Biochemist: This site on a DUF4258 domain-containing protein from Methanospirillum mixes greasy side chains with polar groups and charges. How can a minibinder cover the former without stranding the latter?

The target is MAIDVSGKKFITTIHAYQKMMERSILKEDVVICIKDGTIIRTYDDSKPFPAYLVSHVCKNRTIHVTYAINEAEETIVIITAYEPDPLLWDETYTYKVKK

The starting binder is DEDDEEAEIRLEYLQAVAYYMMLNGNGDVEELLEEFKEAVEKVPPHKREKWERIYRDFKAYVERWLRRRR

Co-folded model of the target and the binder:
């Protein structure tokens, strides 16, 4: 499953940006994750825009990014980004584990 | 636990998209605020005070934004 994100604008709000800075995640790293990452969750029924969770290894660490797509305006809205806790995710960072 | 995180993910989505709509100058921000209020009622009780506080601030921001447009 691949989402074509070429040509789209990447927008982050001040609130999402503040969380990324708290986690030492740059917007440029988030953009790379969205372009090159693997979609591990889809939220196709999200309204008003569909949303996706992607996983990518960036600068020797795994980053998860959640974003929404406004296709009508060719815009990607960055919702959140974080470094997944290895105790909560499997070795591929795709499936949650208990504990 | 995972259901708890899905509820919070939904709340983060609604807030982020609403702020995006306010920056973009269009979209039904009031509908998203109402959905946010309803979603707060579904979070686990121990997290509800946190999200009710966030809702109160979010609502105030949306209302100020709407007044500036008039």
């Amino acid at each position: 499953m691949a989402i074509d994100v070429s040509g789209k604008k990447f927008i982050t709000t001040i609130h999402a940006y503040q969380k990324m800075m708290e986690r030492s995640i740059l917007k440029e790293d988030v953009v790379i994750c969205i372009k090159d990452g693997t979609i591990i969750r889809t939220y196709d029924d999200s309204k008003p825009f569909p949303a996706y969770l992607v996983s990518h290894v960036c600068k020797n660490r795994t980053i998860h990014v959640t974003y929404a797509i406004n296709e009508a305006e060719e815009t990607i809205v960055i919702i959140t980004a974080y470094e997944p806790d290895p105790l909560l995710w499997d070795e591929t960072y795709t499936y949650k584990v208990k504990k | 636990d995972e259901d708890d995180e899905e509820a919070e993910i939904r709340l983060e989505y609604l807030q982020a998209v609403a702020y995006y709509m306010m920056l973009n100058g269009n979209g039904d921000v009031e509908e998203l605020l109402e959905e946010f209020k309803e979603a707060v009622e579904k979070v686990p009780p121990h997290k509800r005070e946190k999200w009710e506080r966030i809702y109160r601030d979010f609502k105030a921001y949306v209302e100020r934004w709407l007044r500036r447009r008039r």

Structural biologist: It begins by laying its first helix across the site. Every structure and outcome here is a model's prediction, untested by any assay.

Biochemist: Each step edits the running best. How do D4E, Q15A and A16S alter the predicted interaction?

Structural biologist: It is greatly diminished. Positions 4 and 15 make no lasting contact, but position 16 moves from target I79 to T13. The pose shifts, and binder Y13 loses its hydrogen bond to the target's F49 backbone. We keep the start.

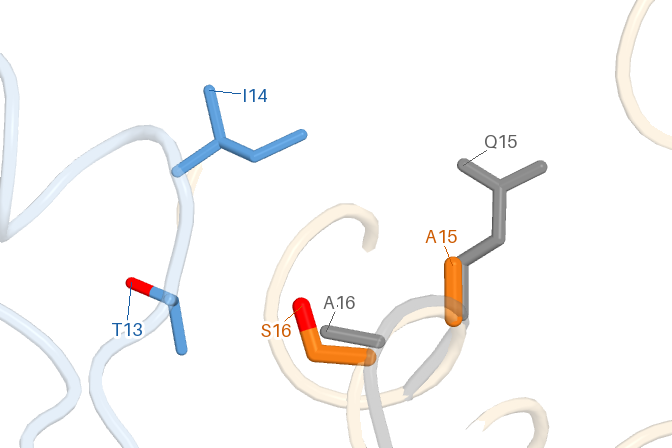
A16S and Q15A near target T13 and I14, with old side chains gray, new ones orange and target residues blue. In every panel, a dashed line is a polar contact in that particular model; the description keeps to bonds found in a majority of the models.

Biochemist: Do E2Y, L32I and E35D push predicted affinity up or down?

Structural biologist: Neither, it seems. Position 2 loses a glancing contact with target K96, 32 still grazes P48, and 35 stays clear. These look peripheral, and the start stands.

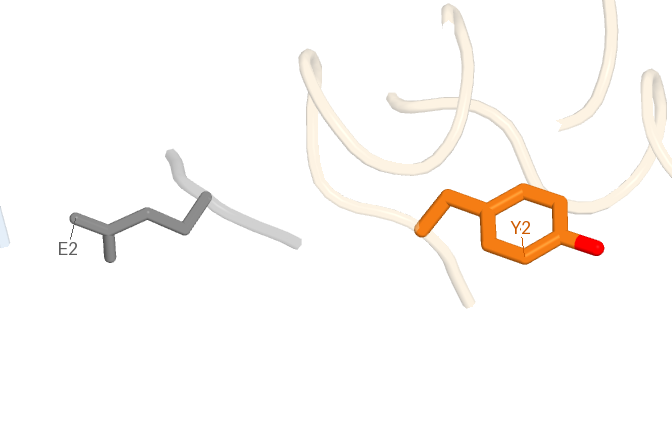
E2Y, with no target residue close enough to draw.

Biochemist: Are A7L and V29A predicted to be beneficial, detrimental or neutral?

Structural biologist: Beneficial, giving a new running best. Binder E12 now rests against target T80, but neither edited residue holds the target before or after, so the contacts leave the cause unclear.

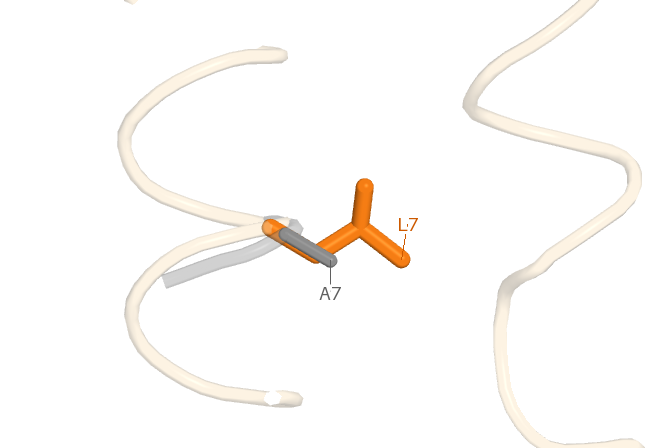
A7L, with no target residue within drawing range.

Biochemist: What do Q15A, M21L and L32Y do to the modelled interaction?

Structural biologist: They weaken it and are dropped. Position 21 trades target P48 for F49, Y32 settles against target K47 and P48, and A15 brushes T13. Binder E12 loses T80, perhaps offsetting the added packing.

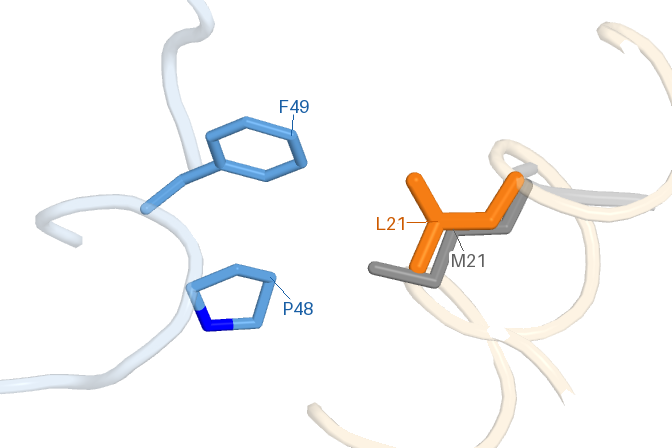
M21L beside target P48 and F49.

Biochemist: Which way do E5L, Y13V and Y20W move expected affinity?

Structural biologist: Far down, with no reliable placement. Binder E5 had paired with target K96, Y13 had bonded to the K47 and F49 backbone, and Y20 to N70. Leucine and valine cannot replace those polar interactions, though blame cannot be divided.

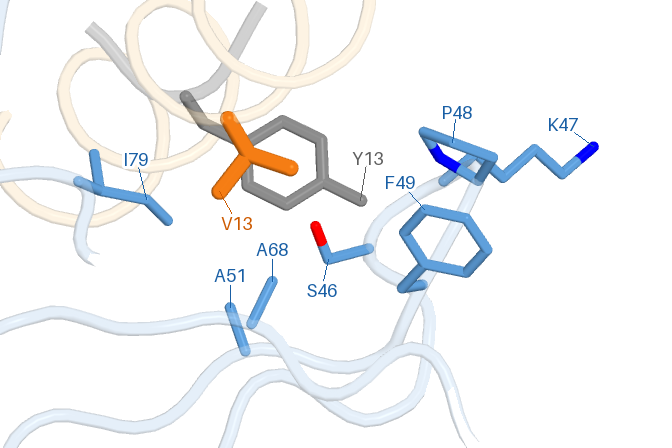
Y13V amid target S46 to F49, A51 and I79.

Biochemist: How would you label the prediction for R10E and Y13L?

Structural biologist: Strongly detrimental, again without a trustworthy pose. Binder R10 and Y13 both hydrogen-bonded to the target's K47 backbone. Neither new side chain can donate such a bond, which may release that loop.

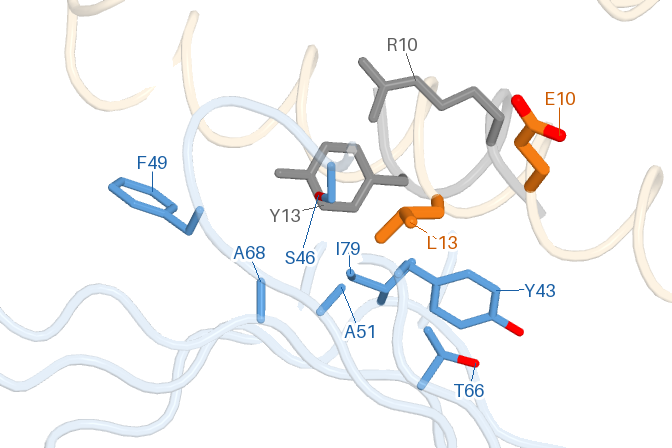
Y13L and R10E near target Y43, S46, F49 and I79.

Biochemist: How does the computed interaction respond to E6K, E12Y and Y13K?

Structural biologist: It suffers badly, and the pose is uncertain. Binder E6 only grazed target Y43, while E12 lay against T80. Lysine at 13 can donate hydrogen bonds, but lacks the ring that fitted against target A51 and I79.

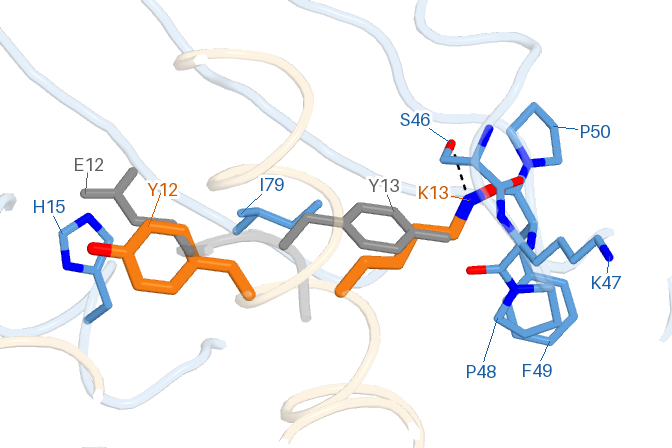
Y13K and E12Y near target H15, K47, F49 and I79.

Biochemist: Up or down in predicted affinity for E12D, Q15A and A16S?

Structural biologist: Up, and all three carry forward. The shorter D12 keeps target T80 and hydrogen-bonds to H15, which A15 now touches too. S16 retains I79 packing and adds bonds to T13 and the I79 backbone. Q15A and A16S also appeared in the poor first step, so their value seems to depend on context.

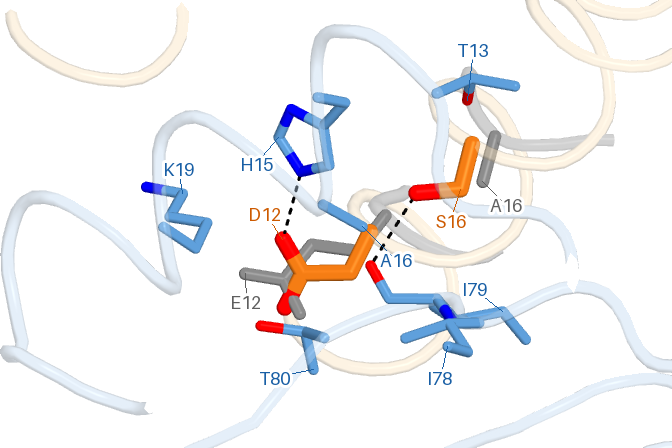
A16S and E12D near target T13, H15, I79 and T80.

Biochemist: What label do the predictions give E2S, E5A and Y13R?

Structural biologist: Very detrimental, with no dependable pose. Position 2 had no firm contact, but alanine removes the side chain that met target W89 and K96. Flexible, charged arginine probably imitates tyrosine's packing poorly.

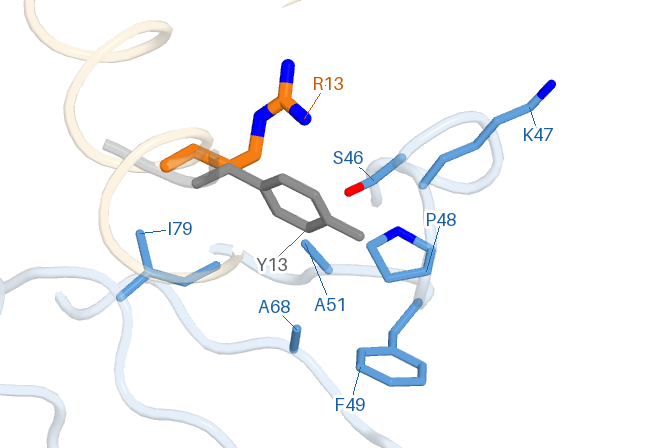
Y13R among target S46 to F49, A51 and I79.

Biochemist: How do V17I, K50E and R70Q change the modelled interaction?

Structural biologist: They enhance it, making a new running best. The larger I17 keeps target P48 and F49 and reaches V77. On helix 3, E50 turns likely repulsion from target K19 into a salt bridge, though it lies near the target's E22. Position 70 stays clear, and binder E5 gains target R41. No edit earns sole credit.

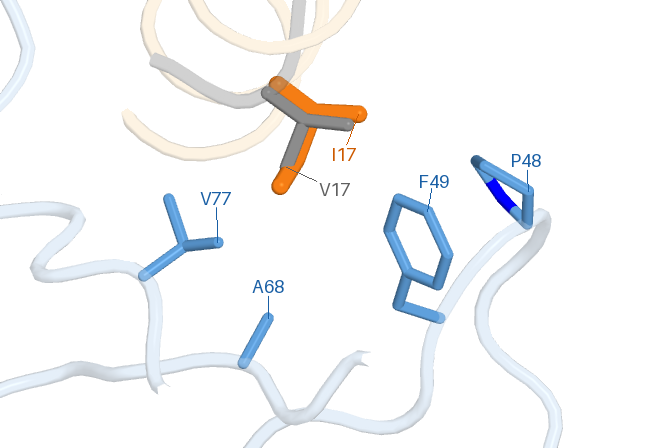
V17I beside target P48, F49 and V77.

Biochemist: Do D12K, A15L and Y61N raise or lower expected affinity?

Structural biologist: They lower it sharply. K12 gives up target H15 and T80 and brings positive charge near the target's R23. L15 still touches H15, but the smaller N61 loses target I14. Binder S16 also leaves T13.

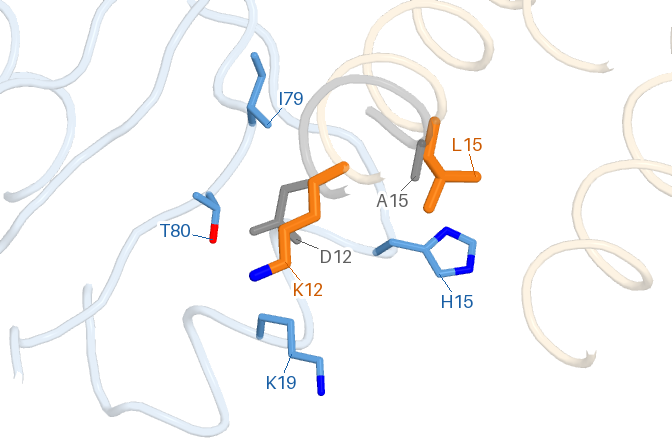
D12K and A15L near target H15, K19 and T80.

Biochemist: Beneficial, detrimental or neutral in the model: D12V, Y13F and L23Y?

Structural biologist: Heavily detrimental, with no credible pose. Phenylalanine keeps the ring but lacks the hydroxyl that bonded to the target's backbone. Valine cannot hydrogen-bond to target H15 either, and position 23, which skimmed I11, grows, so the hydroxyl's importance remains an inference.

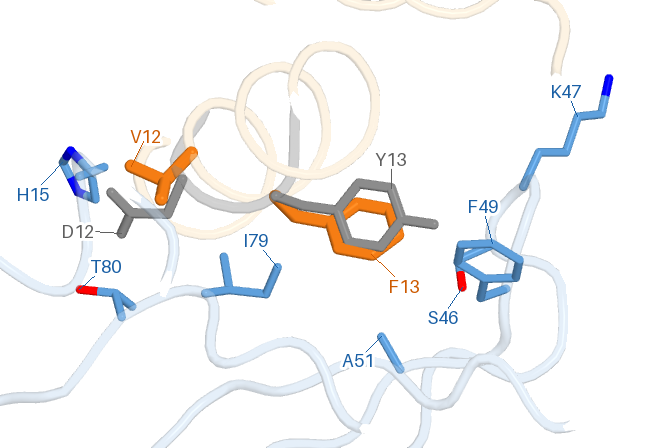
Y13F and D12V near target H15, K47, F49 and T80.

Biochemist: What happens to the predicted interaction with I9L, Y19I and I54Q?

Structural biologist: It falls steeply. Packing on target Y43 becomes several glancing contacts for L9. Positions 19 and 54 both stop covering target H15, as does binder D12. A new bond from Q54 to target K19 apparently cannot compensate.

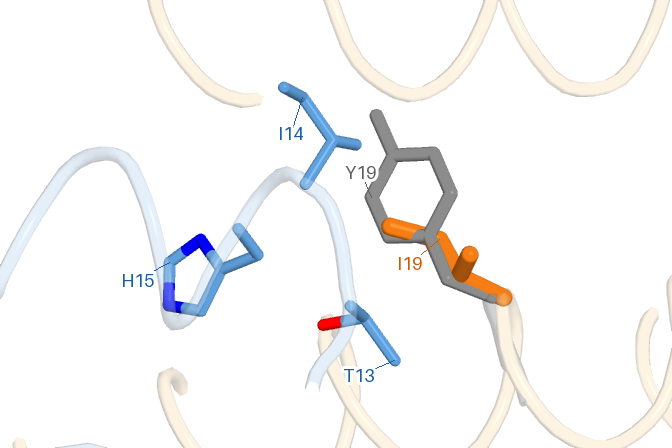
Y19I beside target T13, I14 and H15.

Biochemist: Where do Y13K and S16F send computed affinity?

Structural biologist: Far down, leaving the pose unresolved. Besides losing the tyrosine, the binder puts a bulky ring where serine bonded to target T13 and the I79 backbone, which may crowd the helix.

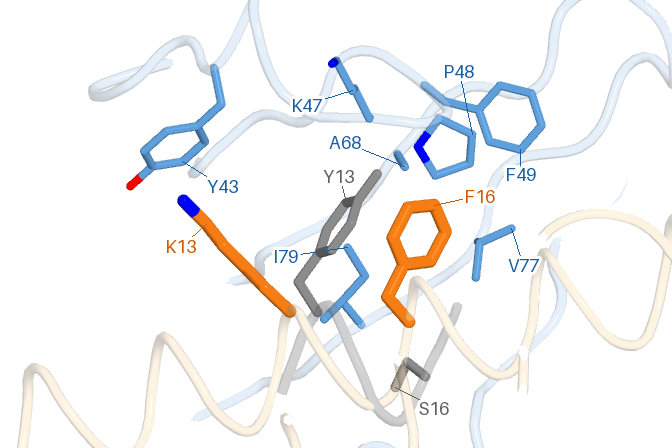
S16F and Y13K near target K47, F49, V77 and I79.

Biochemist: Which predicted label suits Y19F and I54V?

Structural biologist: Detrimental. F19 preserves the contacts with target T13, I14 and H15, but the shorter V54 scarcely reaches H15, and binder S16 loses T13. Looser packing there could explain it.

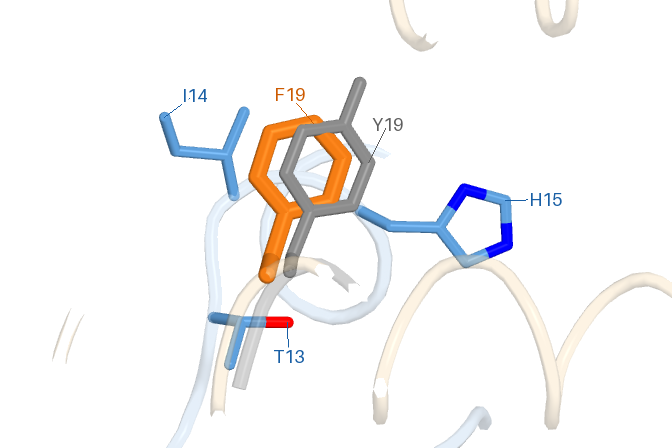
Y19F against target T13, I14 and H15.

Biochemist: How do D3E and Y61F affect the expected interaction?

Structural biologist: It is diminished. F61 still meets target I14, but E3, despite keeping the charge, loses the salt bridge to target K96. Binder S16 and Y20 also lose packing on target T13 and N70, respectively.

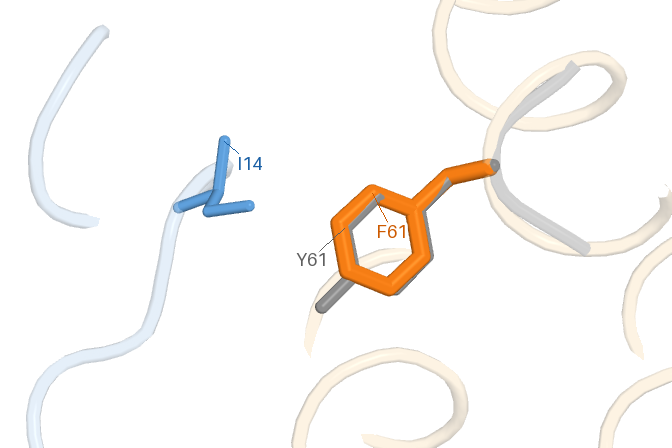
Y61F beside target I14.

Biochemist: Does modelled affinity rise or fall with E5K, E50D and W51L?

Structural biologist: It falls a long way. K5 lies against target Y82 but forfeits salt bridges to R41 and K96. D50 no longer reaches target K19, and L51 leaves H15. Binder I54 and Y61 disengage too, suggesting helix 3 loses its hold.

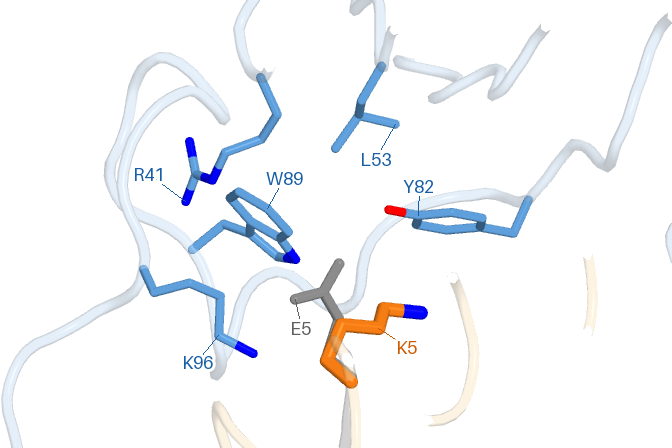
E5K near target R41, Y82 and K96.

Biochemist: And your label for the prediction on E5A, Y19W and Y20H?

Structural biologist: Severely detrimental. A5 loses both salt bridges, and W19 leaves target T13, I14 and H15 despite its larger ring. H20 keeps target F49, V77 and the bond to N70, but loses T75. The running best stands.

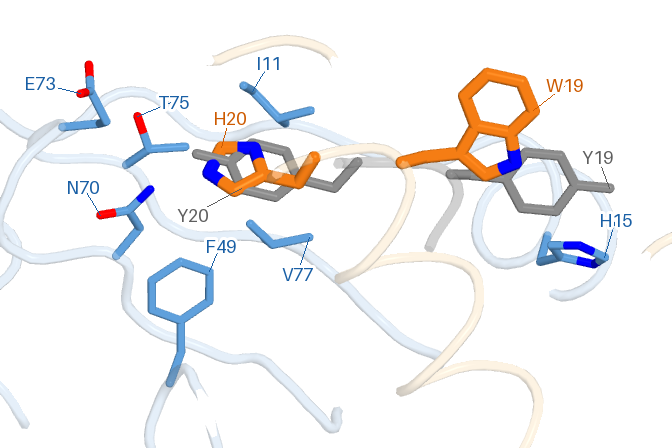
Y20H and Y19W near target H15, F49, N70 and V77.

Biochemist: Which design comes out best overall?

Structural biologist: The one carrying A7L, E12D, Q15A, A16S, V17I, V29A, K50E and R70Q. It is predicted to bind far better than the start, with a confidently modelled interface.

Its sequence is DEDDEELEIRLDYLASIAYYMMLNGNGDAEELLEEFKEAVEKVPPHKREEWERIYRDFKAYVERWLRRRQ

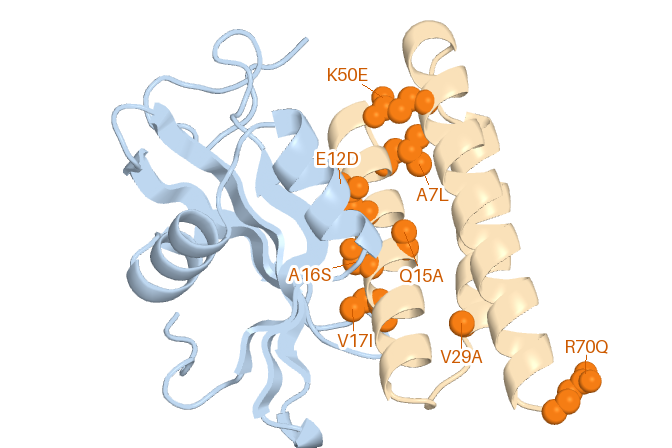
The final complex, with the target pale blue, the binder pale orange and side chains that differ from the start as orange spheres.

Biochemist: So what does this target want?

Structural biologist: The predictions favor tyrosine at binder position 13, packing against target A51 and I79 while bonding to the K47 and F49 backbone. Every step replacing it loses a reliable pose, although it never changes alone. They also favor isoleucine at 17 and tyrosine at 20 over target F49 and V77, and a small polar residue at 16.

Around target I14 and H15, the preferred binder residues are D12, A15, Y19, W51, I54 and Y61. Acids at binder positions 3, 5 and 50 complement target K96, R41 and K19. Since edits came in groups, the cautions are inferences: avoid positive charge at 5 or 12, bulk at 16, and smaller side chains where helix 3 meets the target.